# Mutating a nanobody against a nucleotidyl transferase domain protein

The target was a polymerase nucleotidyl transferase domain-containing protein from the PVC group.

Target sequence: MACEQAAAVYGESAMRLEELKKHTKRLCEEQHVRRLDLFGSRARHDARKGSDYDFVAEFEQLAPEEFGRYYFDLLHGLEDMLHAPVDLLTYEGIRKPALRENIERQRVKIYERQD

Starting nanobody (numbered sequentially, without an antibody scheme): QVQLQESGGGLVQAGGSLRLSCAKSGRTSDIIITGWFRQAPGKEREFVAAIIYESDYTNYADSVKGRFTILRDKGMNTAYLQMNSLEPEDTAVYYCAAFLEPDDEPGRNNFWGQGTQVTVSS

The predicted pose of the binder on its target:
């Protein structure tokens, strides 16, 4: 991983989003992700230095025994790519309507599988 | 929050067995998935096993199927990785991870331990 590319990703908000989309594409494909959205302070552009990245994902229809593997592999891959803490939710795991509504209001699409 | 502490690593001869433990403390009742990962020197961290607590469904990396078993106690406080028929290629630092049910409050819902070293000699 090149330090220059990491610095460019962190240096500009618009560049960071496009680089984030590019860098997550292969990871999402490998981990059977149907959709990945950014939310929270990074999506609102009011993050402090060191703030977590907040993502919510929808996985392809997986056998129940496969979910844990792909969940943790996606989480680990995002943290490695970003060099920052990641909170990773799933749409199916959100049980409170207020949380879901809040995410939907602010989410920014990062990846969606093209079929 | 939740703290995870791995134990049970060590040096073992090829063909031998080890049992790793992941002791959990804090708000452990919200844990819904526990996983084990490993990282060998010079390699990327890789998935080993996971268990989904509500269903007890398990998943394993192909390289460990039939040799490793993930287990848990009924109280959600401890998970185990039973490792049998160990091979030198299993040498790595093993990490425990947990994912918690999301709630209303801001906060992290995934946690990792510090790791425990497993060394398998010929």
């Amino acid at each position: 991983m090149a330090c220059e590319q990491a610095a460019a990703v962190y240096g500009e908000s618009a560049m960071r989003l496009e680089e984030l989309k590019k860098h997550t594409k292969r990871l999402c494909e490998e981990q059977h992700v149907r959709r990945l959205d950014l939310f929270g302070s990074r999506a609102r552009h009011d993050a402090r230095k060191g703030s977590d990245y907040d993502f919510v994902a929808e996985f392809e229809q997986l056998a129940p025994e496969e979910f844990g593997r792909y969940y943790f592999d996606l989480l680990h891959g995002l943290e490695d790519m970003l060099h920052a803490p990641v909170d990773l939710l799933t749409y199916e795991g959100i049980r409170k309507p207020a949380l879901r509504e809040n995410i939907e209001r602010q989410r920014v699409k990062i990846y969606e599988r093209q079929d | 929050q939740v703290q995870l502490q791995e134990s049970g690593g060590g040096l073992v001869q090829a063909g031998g067995s080890l049992r790793l433990s992941c002791a959990k403390s804090g708000r452990t009742s919200d844990i819904i998935i526990t996983g084990w990962f490993r990282q060998a020197p010079g390699k990327e961290r890789e998935f080993v096993a996971a268990i989904i607590y509500e269903s007890d469904y398990t998943n394993y990396a192909d390289s460990v199927k039939g040799r490793f078993t993930i287990l848990r106690d009924k109280g959600m406080n401890t998970a185990y990785l039973q490792m049998n028929s160990l091979e030198p290629e299993d040498t790595a630092v093993y990490y425990c991870a947990a994912f918690l049910e999301p709630d209303d409050e801001p906060g992290r819902n995934n946690f990792w331990g510090q790791g425990t070293q497993v060394t398998v000699s010929s």

Nothing was measured in a lab: every structure and outcome here is a computed prediction.

## The three CDR loops

With G35Y/E101Q/D103G, the binder's predicted association with the target deteriorated. In CDR3, E101 had formed a salt bridge with target R95 and D103 had grazed target K96 and L99, while G35 in CDR1 had no steady partner. Removing two acids beside a basic patch may have hurt, as may the bulky tyrosine, but the mutant could not be placed reliably enough to tell.

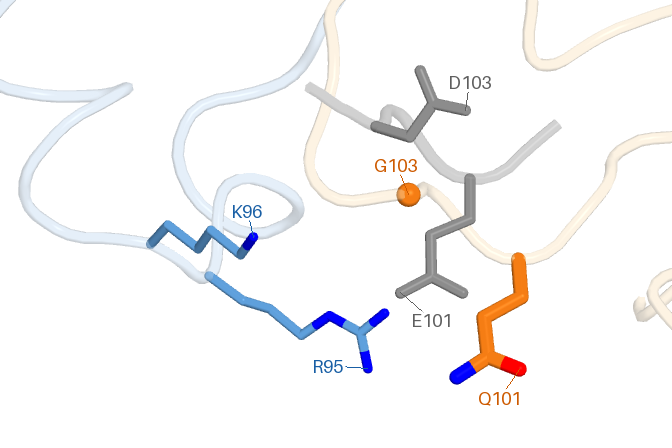
E101Q and D103G near target R95 and K96, with old side chains in gray, new ones in orange and target residues in blue. Only one of the repeated predictions is pictured each time, with dashes for its possible hydrogen bonds; some don't hold up in repeat predictions, and the text doesn't count them.

Given Y57N/N59F/P102V, the binder was expected to bind worse than the parent sequence. In CDR2, Y57 had rested on target P64 and E65, and N59 had hydrogen-bonded to the E65 backbone; P102 in CDR3 had lain against target L89. A phenylalanine side chain cannot make that hydrogen bond, though three mutations and an uncertain pose left the cause open.

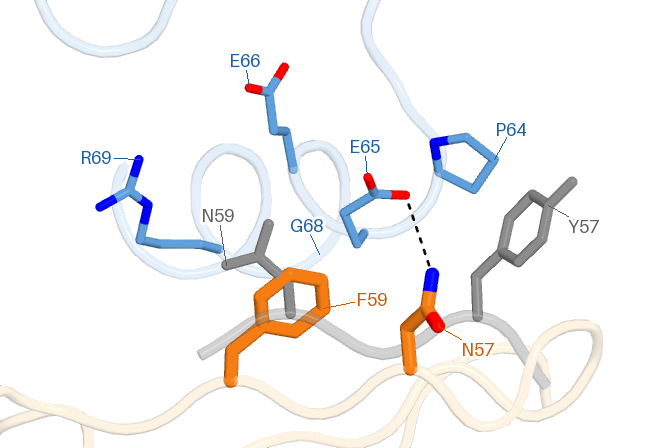
N59F and Y57N beside target P64, E65, E66, G68 and R69.

The Y57F/T58L mutant showed weaker predicted binding than the parent sequence. It removed the hydroxyl from the ring next to target P64 and E65, and put a larger, nonpolar residue at a position that only brushed E65. No dependable pose emerged to explain the loss.

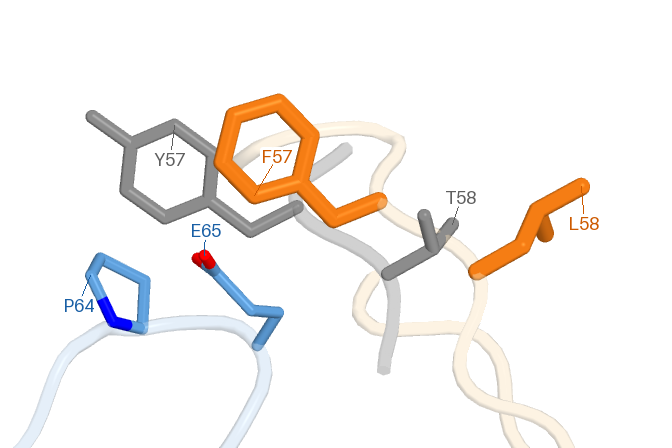
Y57F and T58L beside target P64 and E65.

For F99W/P102M, computed binding deteriorated relative to the parent sequence. In CDR3, F99 had sat against target Y71 and F72, and P102 against target L89. Tryptophan may have been too large, or losing proline may have loosened the loop, but the model was too uncertain to show either.

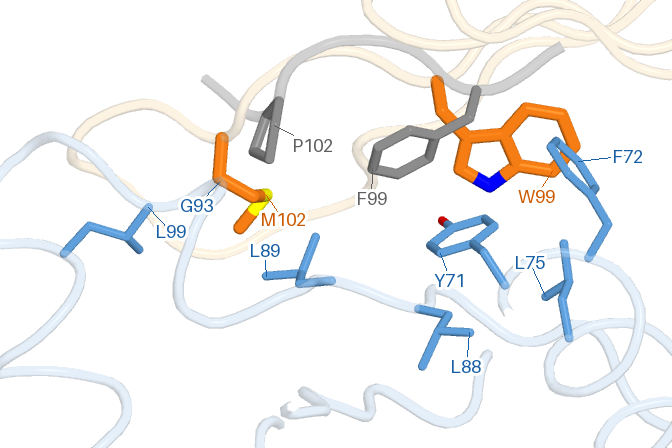
F99W and P102M with target residues including Y71, F72, L75 and L89.

I33Y/Y57F/N109D had essentially no effect on predicted binding, although the binder shifted on the target. Residue 33 in CDR1 moved from target F67, G68 and F72 to Y71, F72 and L75, and residue 57 left target P64 and E65 for G68, R69 and F72. CDR3 picked up contacts with target K96 and L99, but F99 lost target Y71 and the new D109 sat near a like charge, target D87. Gains and losses may have cancelled, and the parent sequence was kept.

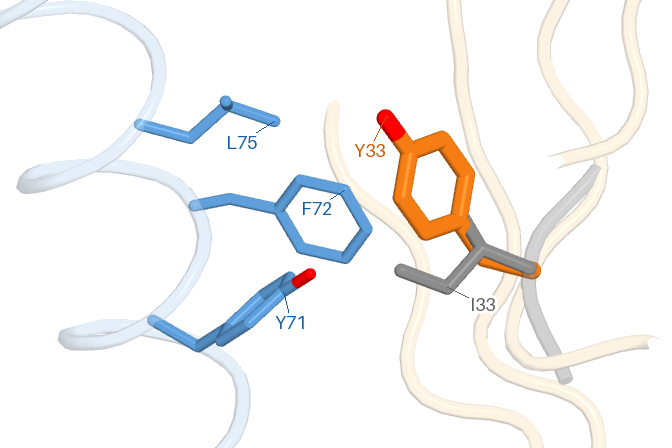
I33Y near target Y71, F72 and L75, with the old binder laid onto the new pose.

## CDR3 and its neighbours

With E101P/D103T, the modelled association weakened. Both CDR3 acids near target R95 and K96 were removed, as in the first mutant, and again the pose was unreliable. Losing the salt bridge from E101 to target R95 was a plausible shared cause, although proline could also have distorted the loop.

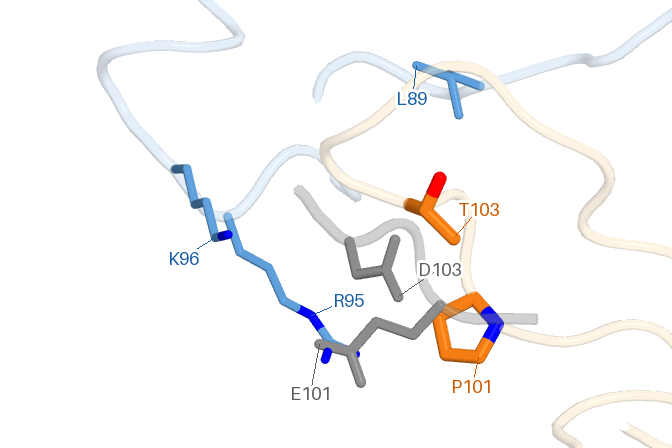
E101P and D103T near target L89, R95 and K96.

Given T58V/D103V, the binder was predicted to bind much as before, and the parent sequence stayed. Both residues had been peripheral, T58 skimming target E65 and D103 skimming target K96 and L99. The mutant's placement was uncertain, but the outcome suggested that the charge at 103 was dispensable, pointing toward E101 in the earlier losses.

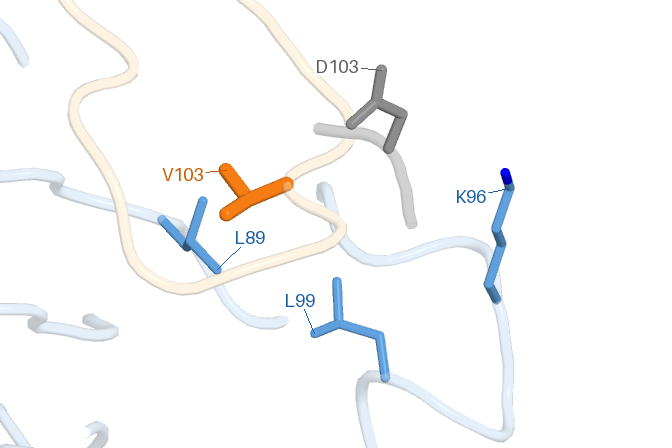
D103V near target L89, K96 and L99, with the mutant laid onto the earlier design's pose.

The F99K mutant showed far stronger predicted binding and became the parent sequence. F99 had contacted both target Y71 and F72, whereas K99 kept only Y71. The gains appeared elsewhere: binder R108 met target V86, N110 hydrogen-bonded to the backbone of target L88, and framework W112 reached target L75. Lysine's hydrocarbon stem can still lie along an aromatic ring, and its flexibility perhaps let the rest of CDR3 settle closer.

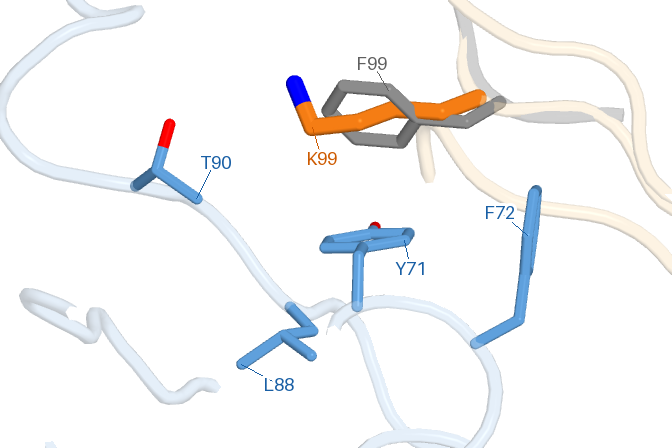
F99K among target Y71, F72, L88 and T90.

For I33M/P102R, predicted binding improved further, and both mutations were carried forward. M33 kept target F67 and F72 and exchanged G68 for Y71, putting a pliable side chain among three aromatic rings. P102 had by now only grazed target L89; R102 lay against it and formed a salt bridge with target D87. Binder F37 also gained target H76, and N59 gained target R69 and a hydrogen bond to the E65 backbone, while R108 came off target V86 and D87. Neither mutation was tested alone, so the credit belonged to the pair.

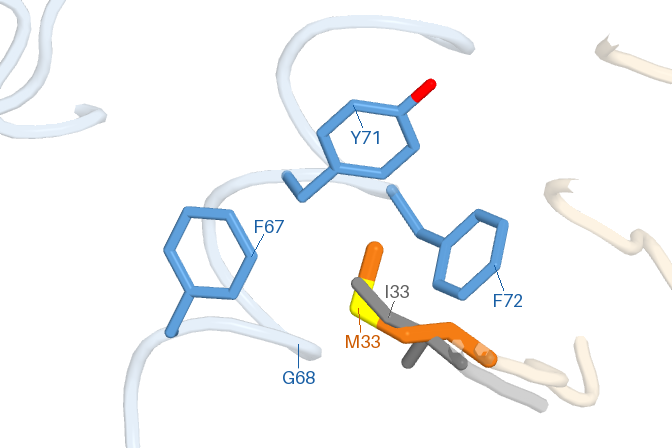
I33M among target F67, G68, Y71 and F72.

## The target's helical face and D87 strand

T34H/G107A left predicted binding about where it was and was not adopted. Residue 34 in CDR1 only skimmed target F72 before and after, as did residue 107 in CDR3 with target D87. Binder R108 stopped packing against target D52, at no apparent cost.

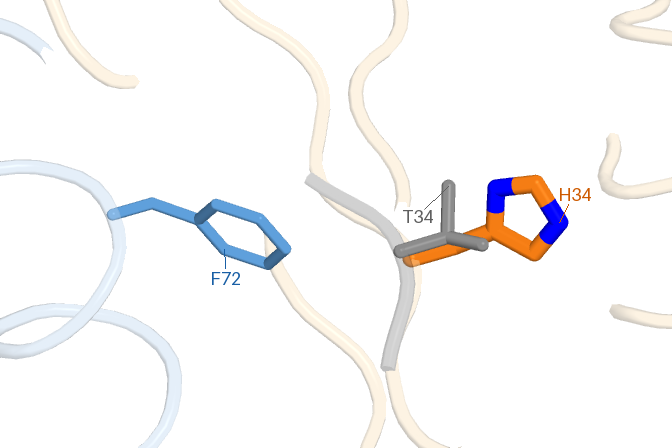
T34H beside target F72.

With E101D/N109S, the computed association held, and the parent sequence was retained. The shorter D101 lost the salt bridge and packing with target R95. S109 gave up target L89 but added a side-chain hydrogen bond to target D87 alongside its backbone one. Binder K99 and D103 also gained hydrogen bonds to the backbones of target L88 and T90, respectively, so a closer fit there may have offset the lost bridge.

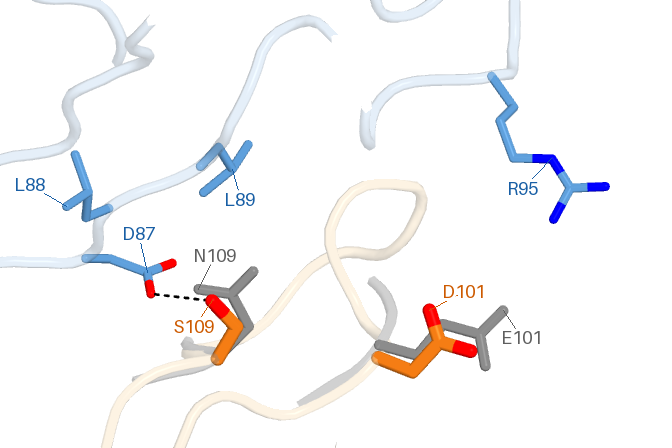
N109S and E101D with target D87, L88, L89 and R95.

Given N59Q, the binder was expected to bind far worse. N59 had hydrogen-bonded to both the target E65 backbone and target R69, and had also packed against R69. Q59 merely leaned on target E65 and E66. Further away, binder F37 lost target H76, and R108 lost a salt bridge with target D52. Glutamine carries the same amide one carbon further out, so this position apparently depended on exact reach.

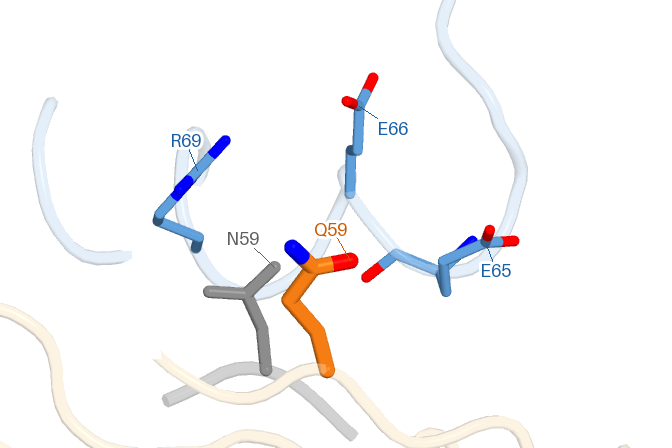
N59Q with target E65, E66 and R69.

The Y57S/E101D/N109S mutant showed predicted binding on par with the parent sequence and was set aside. S57 still touched target P64 and E65, suggesting that the ring was unnecessary. S109 again made two hydrogen bonds to target D87. This time D101 kept the salt bridge to target R95 and binder D104 added another, while framework E44 came close to the like-charged target D80.

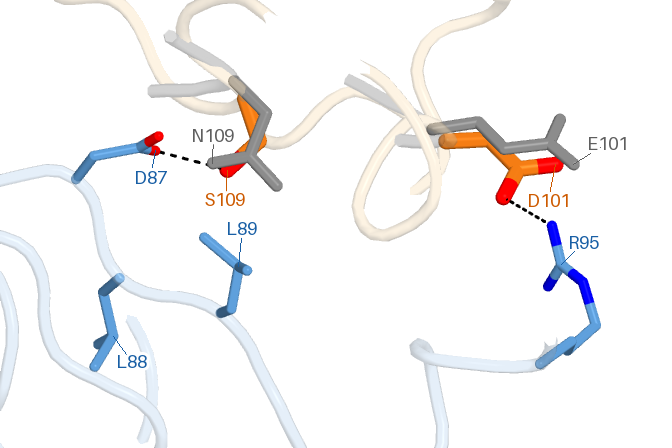
N109S and E101D near target D87, L88, L89 and R95.

## Around the rim of the interface

For T34W, modelled binding fell relative to the parent sequence. Tryptophan made no more contact with target F72 than threonine had, but the surroundings changed. Binder M33, F37 and K99 gained packing, while I52 lost target F67 and N110 lost its hydrogen bond to the target L88 backbone. Since histidine had been tolerated alongside G107A, the still larger indole may have displaced nearby loops.

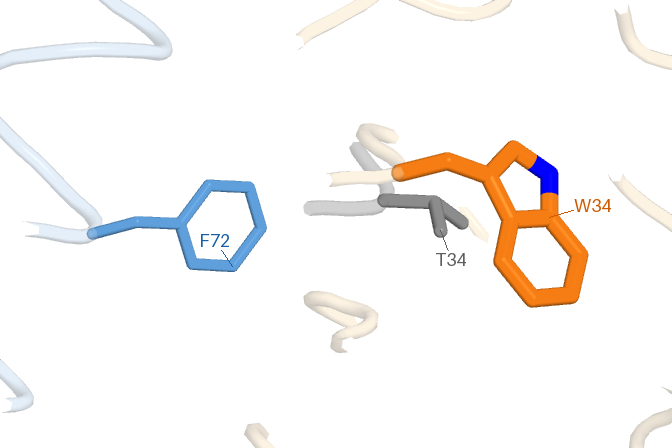
T34W beside target F72.

T58F sharply weakened predicted binding. The position remained only marginally in touch with target E65, so its own contacts did not explain the drop. Elsewhere, binder F37 lost target H76, R108 its salt bridge with target D52, and N110 its hydrogen bond to target L88. An indirect effect of bulk would fit the earlier double mutants, where the threonine-sized valine was tolerated and leucine accompanied a loss.

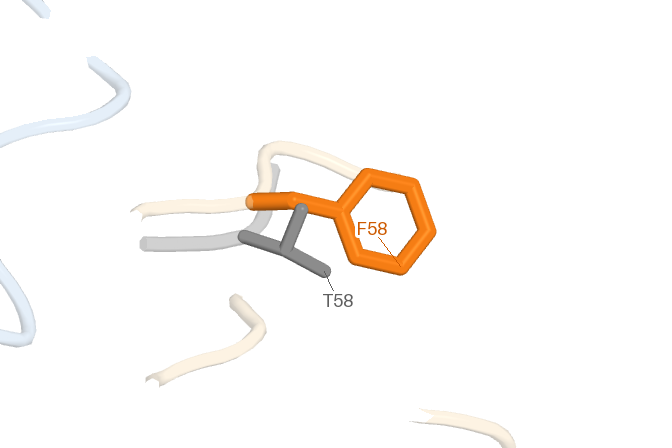
T58F, with no target residue close enough to be drawn.

With D103E/P106D, the predicted association deteriorated greatly. D103 had brushed target K96, whereas the longer E103 ended up near the acidic target D87. Binder residue 106 had no steady contact in either form, and N110 lost a hydrogen bond to target Y71. Charge repulsion and the loss of a loop-shaping proline were both plausible causes, and this mutant could not separate them.

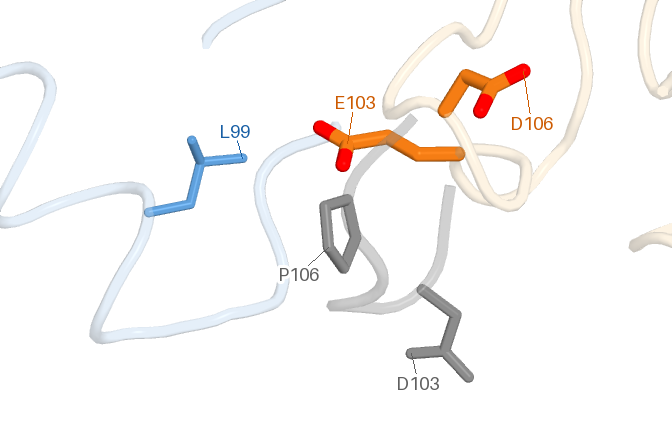
D103E and P106D with target L99, the old binder laid onto the new pose.

Given T34S/Y57S/N109S, the binder was predicted to bind better, and this became the parent sequence. S34 still grazed target F72, and S57 kept target P64 and E65. S109 traded packing against target L89 for an extra hydrogen bond to target D87. Nearby, binder N110 added a backbone hydrogen bond to that same aspartate, and R102 gained target F39 and a salt bridge with target D54. Y57S/N109S had been neutral together with E101D, so the difference could have come from T34S, from keeping E101, or from the combination.

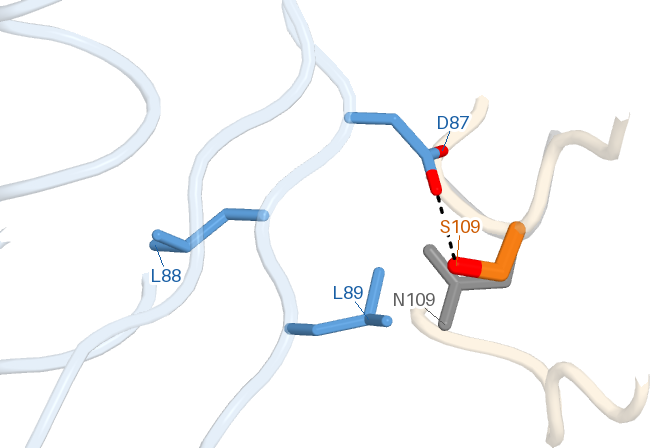
N109S against target D87, L88 and L89.

The S57R mutant matched the parent sequence in predicted binding and was not kept. Arginine touched target P64 and E65 just as serine had, forming no salt bridge with the glutamate, and binder I52 lost target G68. An opposite charge nearby was evidently not enough to give a benefit.

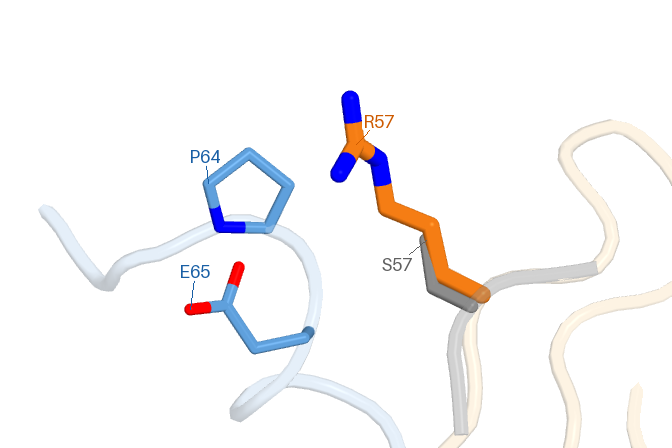
S57R beside target P64 and E65.

For G35F, computed binding declined relative to the parent sequence. Glycine had hardly reached target F72, and the new ring packed against it. However, binder M33 lost that same residue, and A50 and I52 came off target G68. Framework R45 gained a hydrogen bond to target H76 and salt bridges with target E79 and D80, which did not compensate. The ring probably acted as a wedge, lifting CDR2 from the helix.

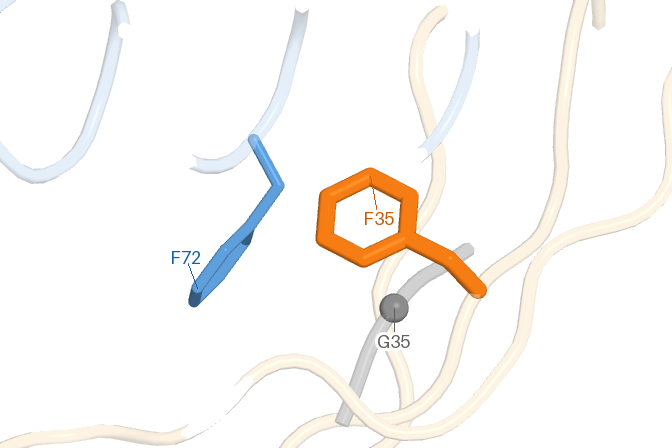
G35F beside target F72.

## The whole interface

The best design carried I33M/T34S/Y57S/F99K/P102R/N109S. It was predicted to bind far better than the starting nanobody, with a confidently modelled interface.

Final sequence: QVQLQESGGGLVQAGGSLRLSCAKSGRTSDIIMSGWFRQAPGKEREFVAAIIYESDSTNYADSVKGRFTILRDKGMNTAYLQMNSLEPEDTAVYYCAAKLERDDEPGRSNFWGQGTQVTVSS

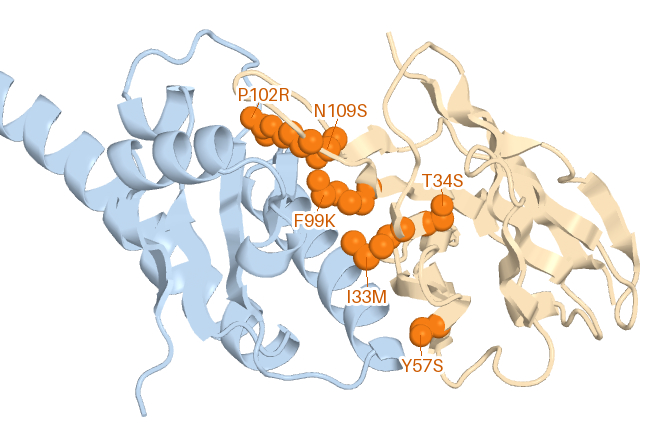
The final complex, with the target in pale blue, the binder in pale orange and side chains that differ from the start as orange spheres.

Along the target helix bearing F67, Y71 and F72, the predictions favored a close-fitting hydrophobic surface built from binder M33, F37, A50, I52 and A97. Position 99 did much better with flexible lysine than with phenylalanine, the only gain traced to a single mutation. At the start of that helix, position 59 was best left as asparagine, whose short amide hydrogen-bonded to target E65 and R69.

In CDR3, the predictions favored complementary charges and hydrogen bonds, though that evidence came from combined mutations and modelled contacts. Arginine at 102 bridged target D54 and D87, an acid at 101 faced target R95, and S109 and N110 held the target strand at D87 and L88.

Binder position 57 was permissive, accepting tyrosine, serine or arginine. The changes to avoid were a longer amide at 59, tryptophan at 34, phenylalanine at 35 or 58, and the D103E/P106D pair. Even at positions that hardly touched the target, a bulky ring could cost predicted binding.